Mutating a minibinder against a Myxococcota nucleotidyl transferase domain

An aspartate on one strand of the target sits where a cluster of acidic side chains meets a nonpolar patch. The target is a polymerase nucleotidyl transferase domain-containing protein from Myxococcota, and a 71-residue minibinder is modelled across this site. All structures and binding changes described here are computed, and none has been checked by measurement.

Target: MSDATAHTIRPVADEVPANFIERIVDTLHPEQVWLFGSRARGAAGPESDWDFMAILDDDASEEDLDTASVWKRLRDLRLARVEVFTMTRSEFEKWRMSLGTLAEIVTSTGVVVYGR

Starting binder: QRRRLSAEELRQLRRNFEEMPPSQKKFLKDRMKELAEEVEDEEARELLVEAFRAVFPERKVGDWESFRRFV

The two are predicted to dock like this:
Amino acid sequence: MSDATAHTIRPVADEVPANFIERIVDTLHPEQVWLFGSRARGAAGPESDWDFMAILDDDASEEDLDTASVWKRLRDLRLARVEVFTMTRSEFEKWRMSLGTLAEIVTSTGVVVYGR
Amino acid sequence: QRRRLSAEELRQLRRNFEEMPPSQKKFLKDRMKELAEEVEDEEARELLVEAFRAVFPERKVGDWESFRRFV
Repeated sequence: MSDATAHTIRPVADEVPANFIERIVDTLHPEQVWLFGSRARGAAGPESDWDFMAILDDDASEEDLDTASVWKRLRDLRLARVEVFTMTRSEFEKWRMSLGTLAEIVTSTGVVVYGR
Repeated sequence: QRRRLSAEELRQLRRNFEEMPPSQKKFLKDRMKELAEEVEDEEARELLVEAFRAVFPERKVGDWESFRRFV
């Protein structure tokens, strides 16, 4: 008898290059990483972006929460069409049920690909 | 059975869509497609069309039928 309740990753998540997740985790030390956007839906073409949301501890640095700083630190991923967004856990939980916010879109369309 | 979104929820959704940074607006089309499958009453449909027009004014969508062709 298998226990599937501990895993929320869909088959599309298994297609994420491991080095993308490793770079995000090594750089940002997130509590979770979500894949969202067209890749999470399985509707992506080869030129589609990889969109990730990294959920950070509430004491995350100003640098980790600044989009430009994150993209500069991860510019090798940006060149591979990888976009990384960040949010504290508290901000994510606050907004994830509020229709039309990025947090809600990540929650409704995305899949967890890394989680503590 | 389709979930009925309240007028307050739809007004908040529109405010959230209008406040979204341009770099993130690419994600709204897919979300609106999902929401369009969930609304059936005329008021909710009109509010969703208004939210779409606020985000993608260049598409010049004027009614539910034309909106559905885009999403």

That aspartate is the target's Asp51, which both Lys26 and Phe27 reach from the binder's second helix. The binder's first helix lies along the target loop from Ser98 to Thr101. Each candidate is made from, and compared with, the best design so far, called the template. Mutations are always in the binder.

The first candidate is Gln12→Ser + Glu34→Asp. Gln12, in the first helix, grazes the target's Leu99, while Glu34, in the second, brushes its Ser108 and Thr109. Predicted binding is stronger, and the pair enters the template. Ser12 remains peripheral, but Asp34 forms a salt bridge with the target's Arg41. The shorter acid may place its charge better, although the two mutations are not tested separately.

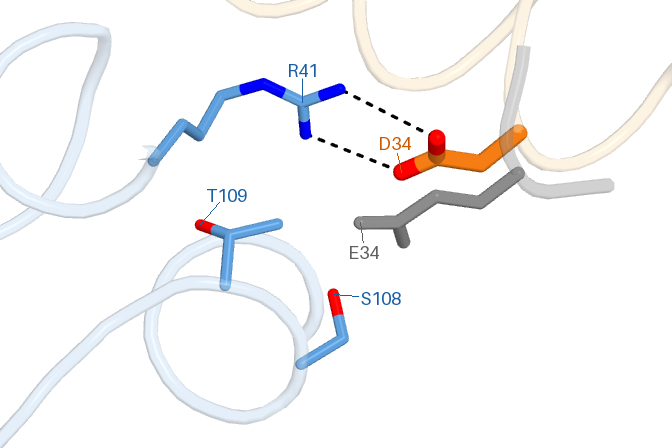
Glu34→Asp near Arg41, Ser108 and Thr109, with the old side chain in gray, the new one in orange and target residues in blue. Throughout, dashed lines are the polar contacts of just the one model drawn; the text goes by what most predictions agree on, which may be fewer bonds.

Leu5→Gly + Arg31→Asn changes a loop leucine resting on the target's Leu99 and a second-helix arginine that pairs with its Glu104 and lies against Ile105. The calculation disfavors this candidate, so the template stays. Gly5 has no lasting contact, and Asn31, short and neutral, keeps only Ile105. Losing either the nonpolar contact or the charge pair could account for the result.

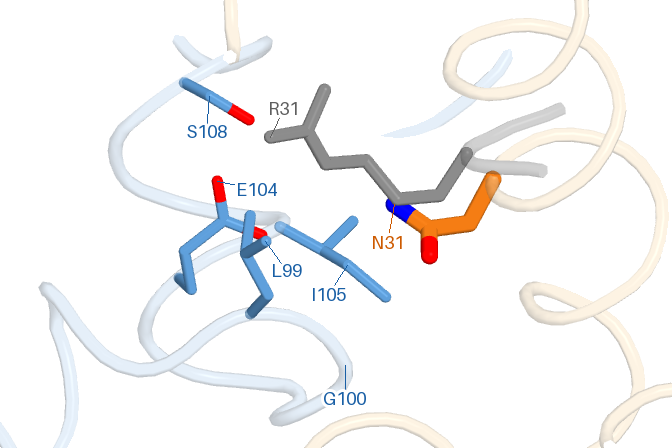
Arg31→Asn with target residues including Glu104, Ile105 and Ser108.

In the template, Phe27 nestles among the target's Phe36, Gly37, Asp51, Phe85, Leu102 and Ile105. Phe27→Tyr + Arg31→Gln alters this ring along with the arginine paired to Glu104. The candidate comes out far behind in the prediction and is dropped. The binder shifts, putting Tyr27 against the target's Trp71 and Phe85, while Gln31 hydrogen-bonds to the Gly100 backbone. New contacts apparently cannot make up for the disrupted fit and lost salt bridges.

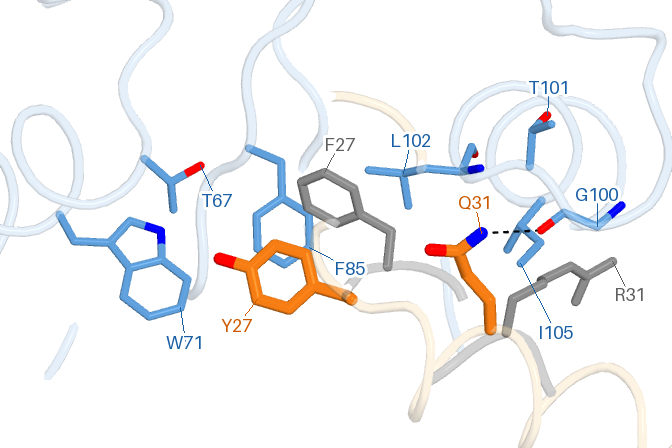
Phe27→Tyr + Arg31→Gln near Trp71, Phe85, Gly100 and Ile105, with the old binder laid onto the new pose.

Ser12→Tyr + Met20→Leu involves two lightly engaged residues: Ser12 skims the target's Ser98 and Leu99, and Met20, in the loop between the first two helices, skims Gly100, Leu102 and Ile105. Predicted binding is much weaker, and neither is kept. Both new side chains also touch only lightly, so the contacts do not explain a loss this large.

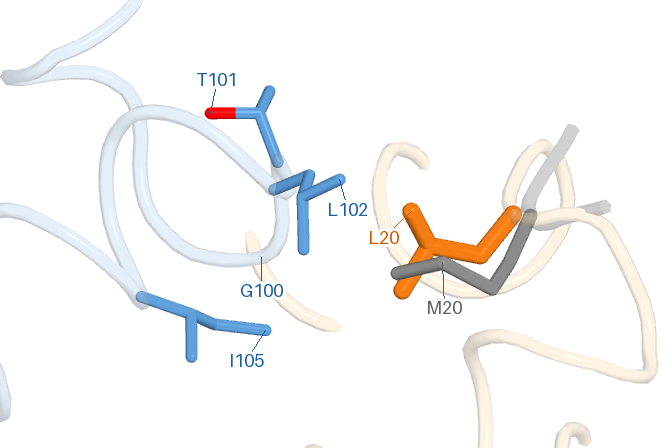
Met20→Leu beside Gly100, Thr101, Leu102 and Ile105.

Next is Ser23→Ala + Leu28→Phe, both in the second helix. Ser23 has no steady partner, and Leu28 just reaches the target's Gly100 and Ile105. The change is computed to be unfavorable and is set aside. Ala23 grazes the target's Trp71 and Phe85, while Phe28 makes no lasting contact. Leucine may fit this margin better, but the contacts give little evidence.

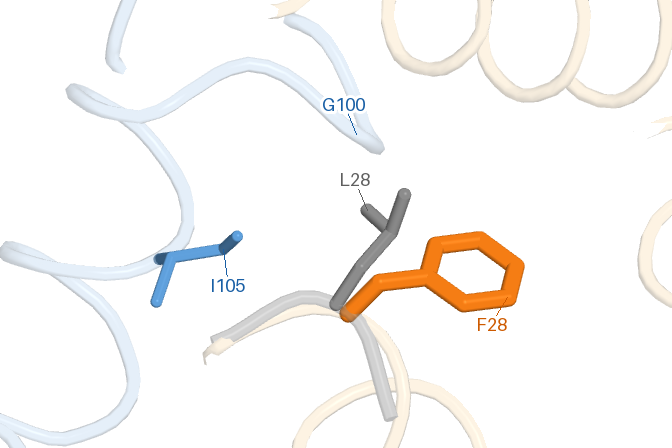
Leu28→Phe near Gly100 and Ile105.

Ser23→Asn + Leu35→Asn changes the same unengaged serine and a second-helix leucine that leans on the target's Leu99. The calculation strongly disfavors it, leaving the template as it is. Asn23 brushes the target's Thr67, Trp71 and Phe85, and Asn35 scarcely reaches Leu99. A polar amide is a poor partner for leucine and a weaker helix former, either of which may contribute.

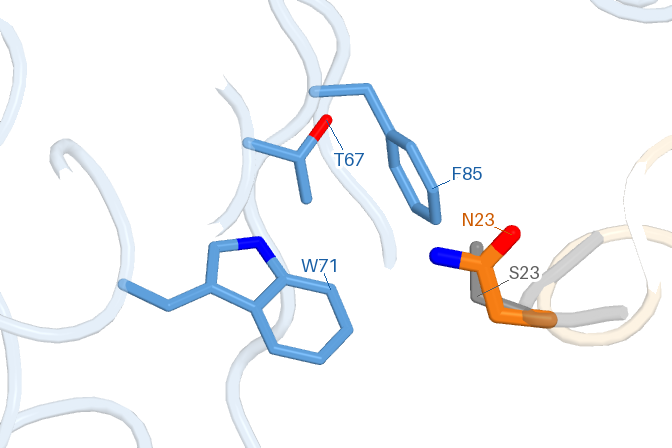
Ser23→Asn near Thr67, Trp71 and Phe85.

Phe27→Ala + Arg31→His replaces the ring in the nonpolar patch and the partner of the target's Glu104. Predicted binding is far weaker, and the pair is discarded. The pose moves, with Ala27 touching only the target's Phe85 and His31 lying against Phe36 and Ile105. A methyl group probably cannot fill the space a ring leaves, and histidine does not restore the salt bridge.

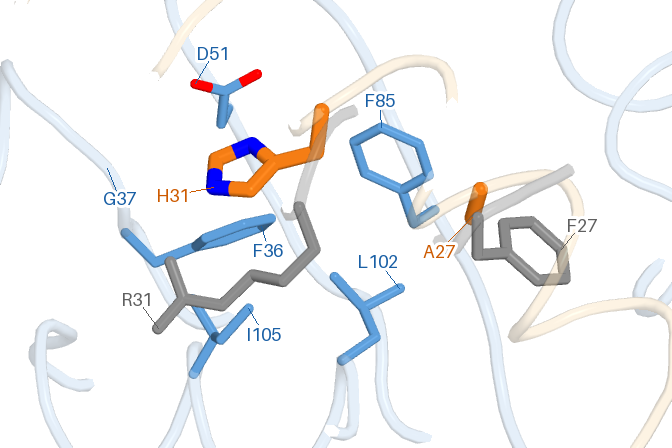
Phe27→Ala + Arg31→His near Phe36, Phe85, Leu102 and Ile105, with the old binder laid onto the new pose.

The binder's Lys26 forms salt bridges with the target's Asp49, Asp51 and Glu83, as Arg31 does with Glu104. Lys26→Ser + Arg31→Thr makes both positions short and neutral. This candidate falls far behind in the prediction and is not retained. No reliable pose emerges, so its contacts cannot be read. Removing both positive charges plausibly leaves too little to orient the helix on an acidic surface.

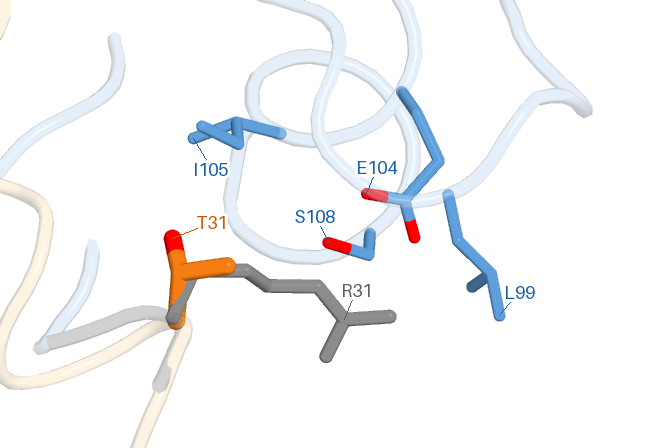
Arg31→Thr near Glu104, Ile105 and Ser108, with the variant laid onto the earlier design's pose.

Phe27→Tyr + Asp34→Phe adds a hydroxyl to the ring in the patch and replaces the acid paired with the target's Arg41. The result is computed to be highly unfavorable, and the template holds. Tyr27 keeps most of the packing and hydrogen-bonds to the target's Asp51, but Lys26 loses its salt bridge to that residue. Phe34 lies against Arg41 and Thr109 with no charge to offer. Competition for Asp51, the missing acid, or both may be responsible.

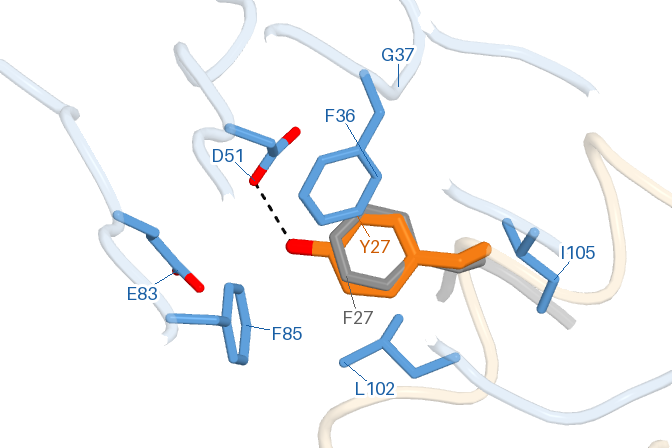
Phe27→Tyr among target residues including Phe36, Asp51, Glu83 and Phe85.

In Leu28→Phe + Asp34→Ser, the old leucine is at the edge of the target's Gly100 and Ile105, and the aspartate pairs with Arg41. Predicted binding is weaker, so both mutations are left out. Phe28 again finds no steady partner, and Ser34 only brushes the target's Ser108 and Thr109. The lost charge pair is a plausible cost, though Phe28 may share the blame.

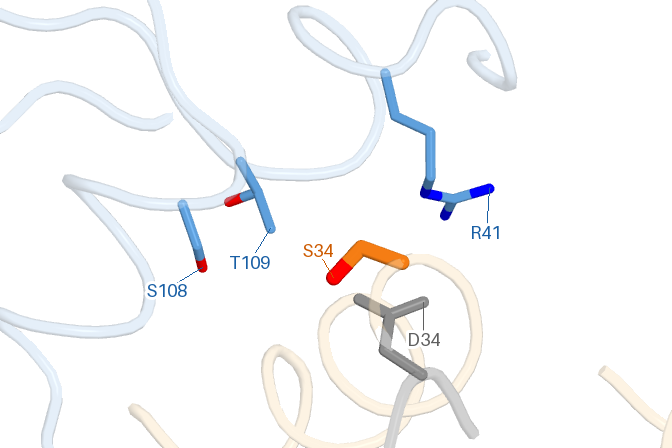
Asp34→Ser near Arg41, Ser108 and Thr109.

Leu5→Asp + Phe27→Lys puts charges where the binder meets the target's Leu99 and its patch around Phe36 and Phe85. The calculation disfavors this heavily, and the template is unchanged. The binder has no dependable placement. A likely reason is that charged groups give up water at a high cost against nonpolar surfaces.

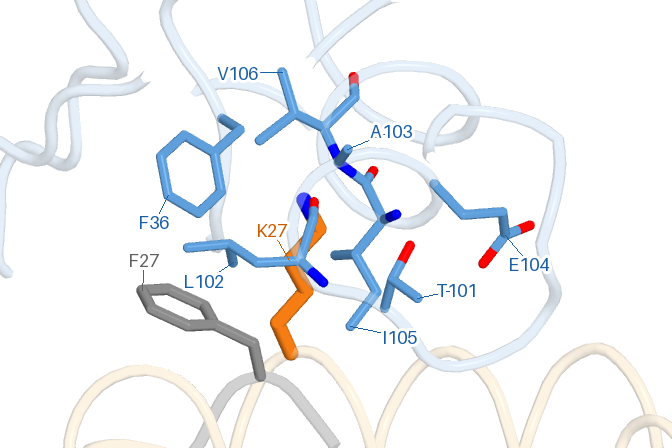
Phe27→Lys near Phe36, Leu102 and Ile105, with the variant laid onto the earlier design's pose.

Leu28→Val + Asp34→Glu shortens the leucine bordering the target's Gly100 and Ile105 and lengthens the acid facing Arg41. It comes out behind in the prediction and is not adopted. Val28 has no lasting contact, yet Glu34 does bridge to Arg41 here, so the mere presence of that bridge cannot explain the difference. The longer acid's flexibility or valine's poorer fit in a helix may matter.

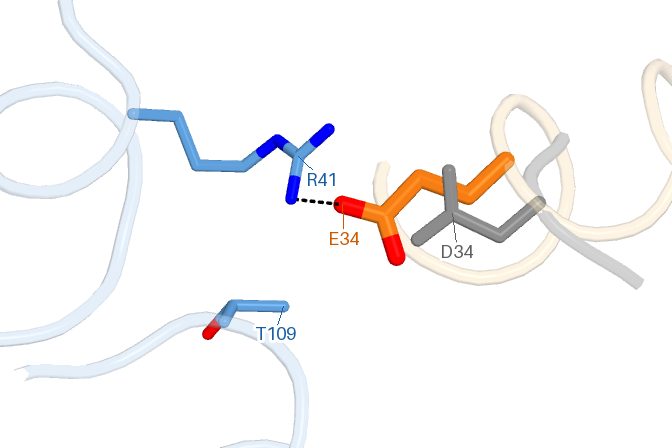
Asp34→Glu beside Arg41 and Thr109.

Ser12→Gln + Phe17→Leu acts on the first helix, where Ser12 grazes the target's Ser98 and Leu99 and Phe17 now only skims Gly100. The calculation favors this candidate, which becomes the template. Gln12, the starting residue restored, stays marginal, while Leu17 settles against Gly100. Glycine leaves the loop backbone exposed, and leucine may fit it more snugly than a rigid ring, although glutamine could also help by stabilizing the helix.

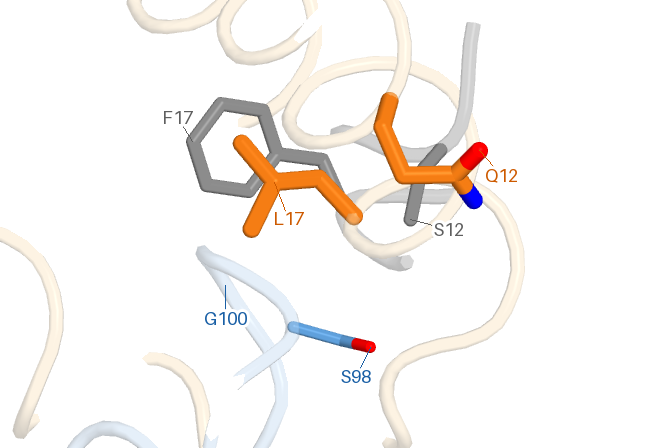
Phe17→Leu + Ser12→Gln beside Ser98 and Gly100.

Glu9→Arg + Asp30→Lys reverses two charges. Glu9, in the first helix, hardly reaches the target's Leu99, whereas Asp30, in the second, forms a salt bridge with Arg41. Predicted binding is weaker, and the template stands. Arg9 gains packing on Leu99 and a hydrogen bond to the target's Met97 backbone, but Lys30 puts a positive charge beside Arg41. That repulsion probably outweighs the gains.

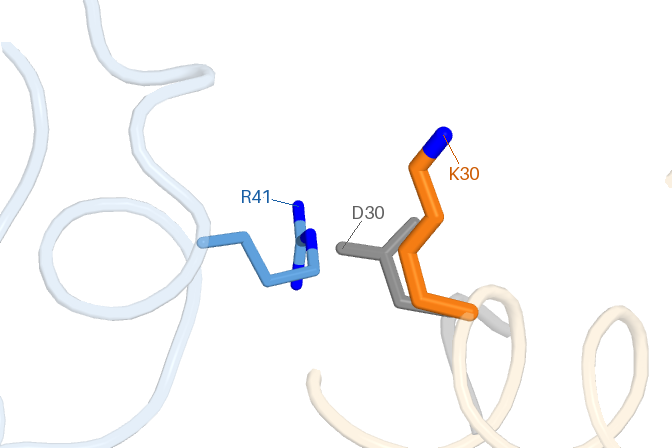
Asp30→Lys next to Arg41.

Glu40→Ser + Lys60→Pro changes two loop residues with no steady hold on the target. The pair is computed to be unfavorable and is not carried forward. Neither new residue engages the target, but the binder's Leu17 loses its packing on Gly100. Any effect is presumably indirect, perhaps through the binder's shape.

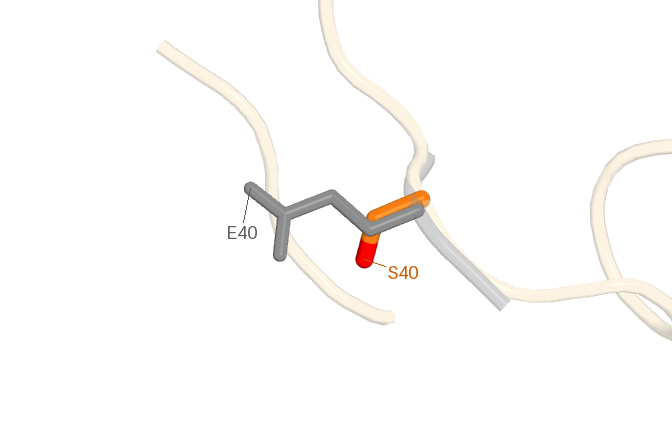
Glu40→Ser, with no target residue close enough to be drawn.

Leu17→Phe + Arg31→Tyr replaces the leucine on the target's Gly100 and the arginine that pairs with Glu104, lies on Ile105 and hydrogen-bonds to Ser108. The prediction puts it far behind, so it is dropped. Phe17 has no stable contact, Tyr31 rests on the target's Arg41 and Ile105, and Lys26 loses its link to Asp49. The ring at position 31 seems to offer packing but no substitute for arginine's polar contacts.

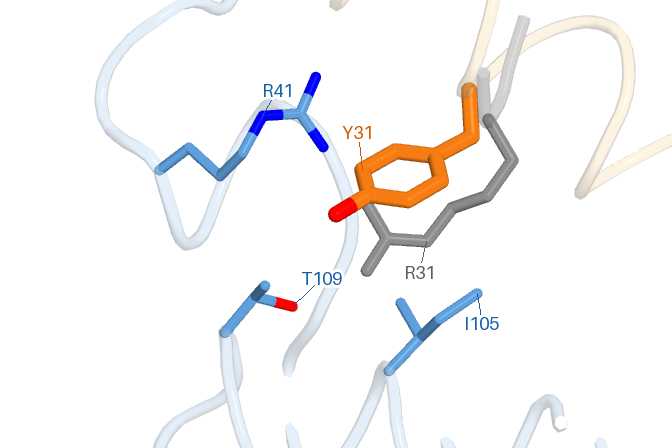
Arg31→Tyr near Arg41, Ile105 and Thr109, with the old binder laid onto the new pose.

Gln24→Val + Lys26→Trp changes a second-helix glutamine lying on the target's Leu102 and the lysine at the acidic cluster. Predicted binding is much weaker, and the template remains. Val24 touches both Leu102 and Phe85, but Trp26 finds no lasting partner. The binder's Phe27 also parts from Leu102, and Asp30 loses its bridge to Arg41, suggesting that the lysine may help hold its neighbors in place.

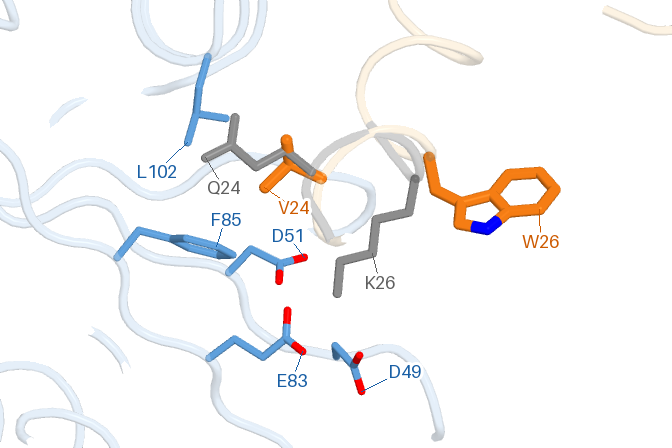
Gln24→Val + Lys26→Trp near Asp49, Asp51, Glu83, Phe85 and Leu102.

In Leu28→Phe + Arg31→Ala, the leucine just reaches the target's Ile105, while the arginine engages Glu104, Ile105 and Ser108. The calculation strongly disfavors the pair, and it is not kept. This time Phe28 lies against Gly100, Thr101 and Ile105, while Ala31 retains only Ile105. The added packing appears insufficient to replace the salt bridge and hydrogen bond.

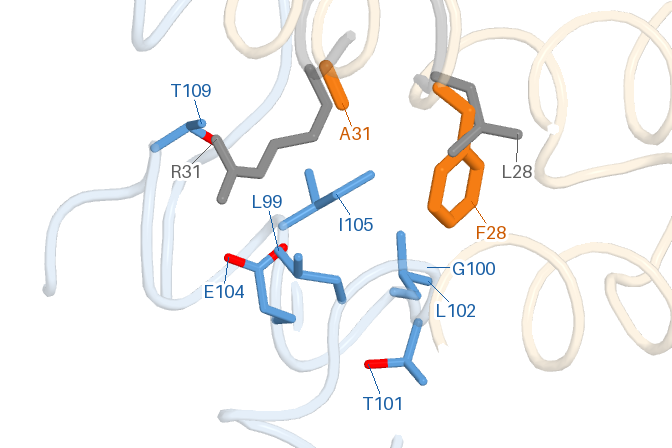
Leu28→Phe + Arg31→Ala near Gly100, Thr101, Glu104 and Ile105.

The best design overall differs from the start by Phe17→Leu + Glu34→Asp, with position 12 back at glutamine. Its predicted binding is much stronger than the starting binder's, and its interface is modelled with confidence.

Final binder: QRRRLSAEELRQLRRNLEEMPPSQKKFLKDRMKDLAEEVEDEEARELLVEAFRAVFPERKVGDWESFRRFV

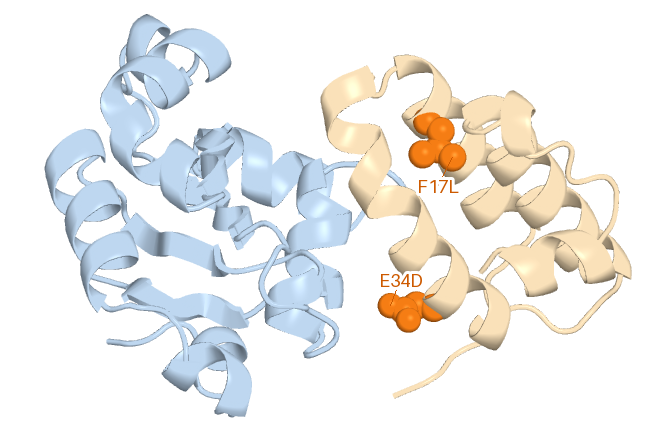
The final complex, with the target in pale blue, the binder in pale orange and the side chains changed from the start as orange spheres.

Since every candidate changes two residues, the lessons for individual positions are inferences. The predictions favor a second helix with Phe27 in the target's patch of Phe36, Phe85, Leu102 and Ile105, flanked by long, positively charged side chains: Lys26 for Asp49, Asp51 and Glu83, and Arg31 for Glu104 and Ser108. They favor short acids at binder positions 30 and 34, facing the target's Arg41. Along the target loop at Leu99 and Gly100, they favor leucine at binder positions 5, 17 and 35, with Leu13 and Asn16 providing contacts that no candidate tests.

The predictions argue against shrinking, charging or adding a hydroxyl to the ring at binder position 27, neutralizing position 26 or 31, and placing a positive charge opposite the target's Arg41. Replacing the binder's Leu28 brings no predicted gain either. On this target, the calculation consistently prefers keeping the charge pairs around the central ring to trading them for extra packing.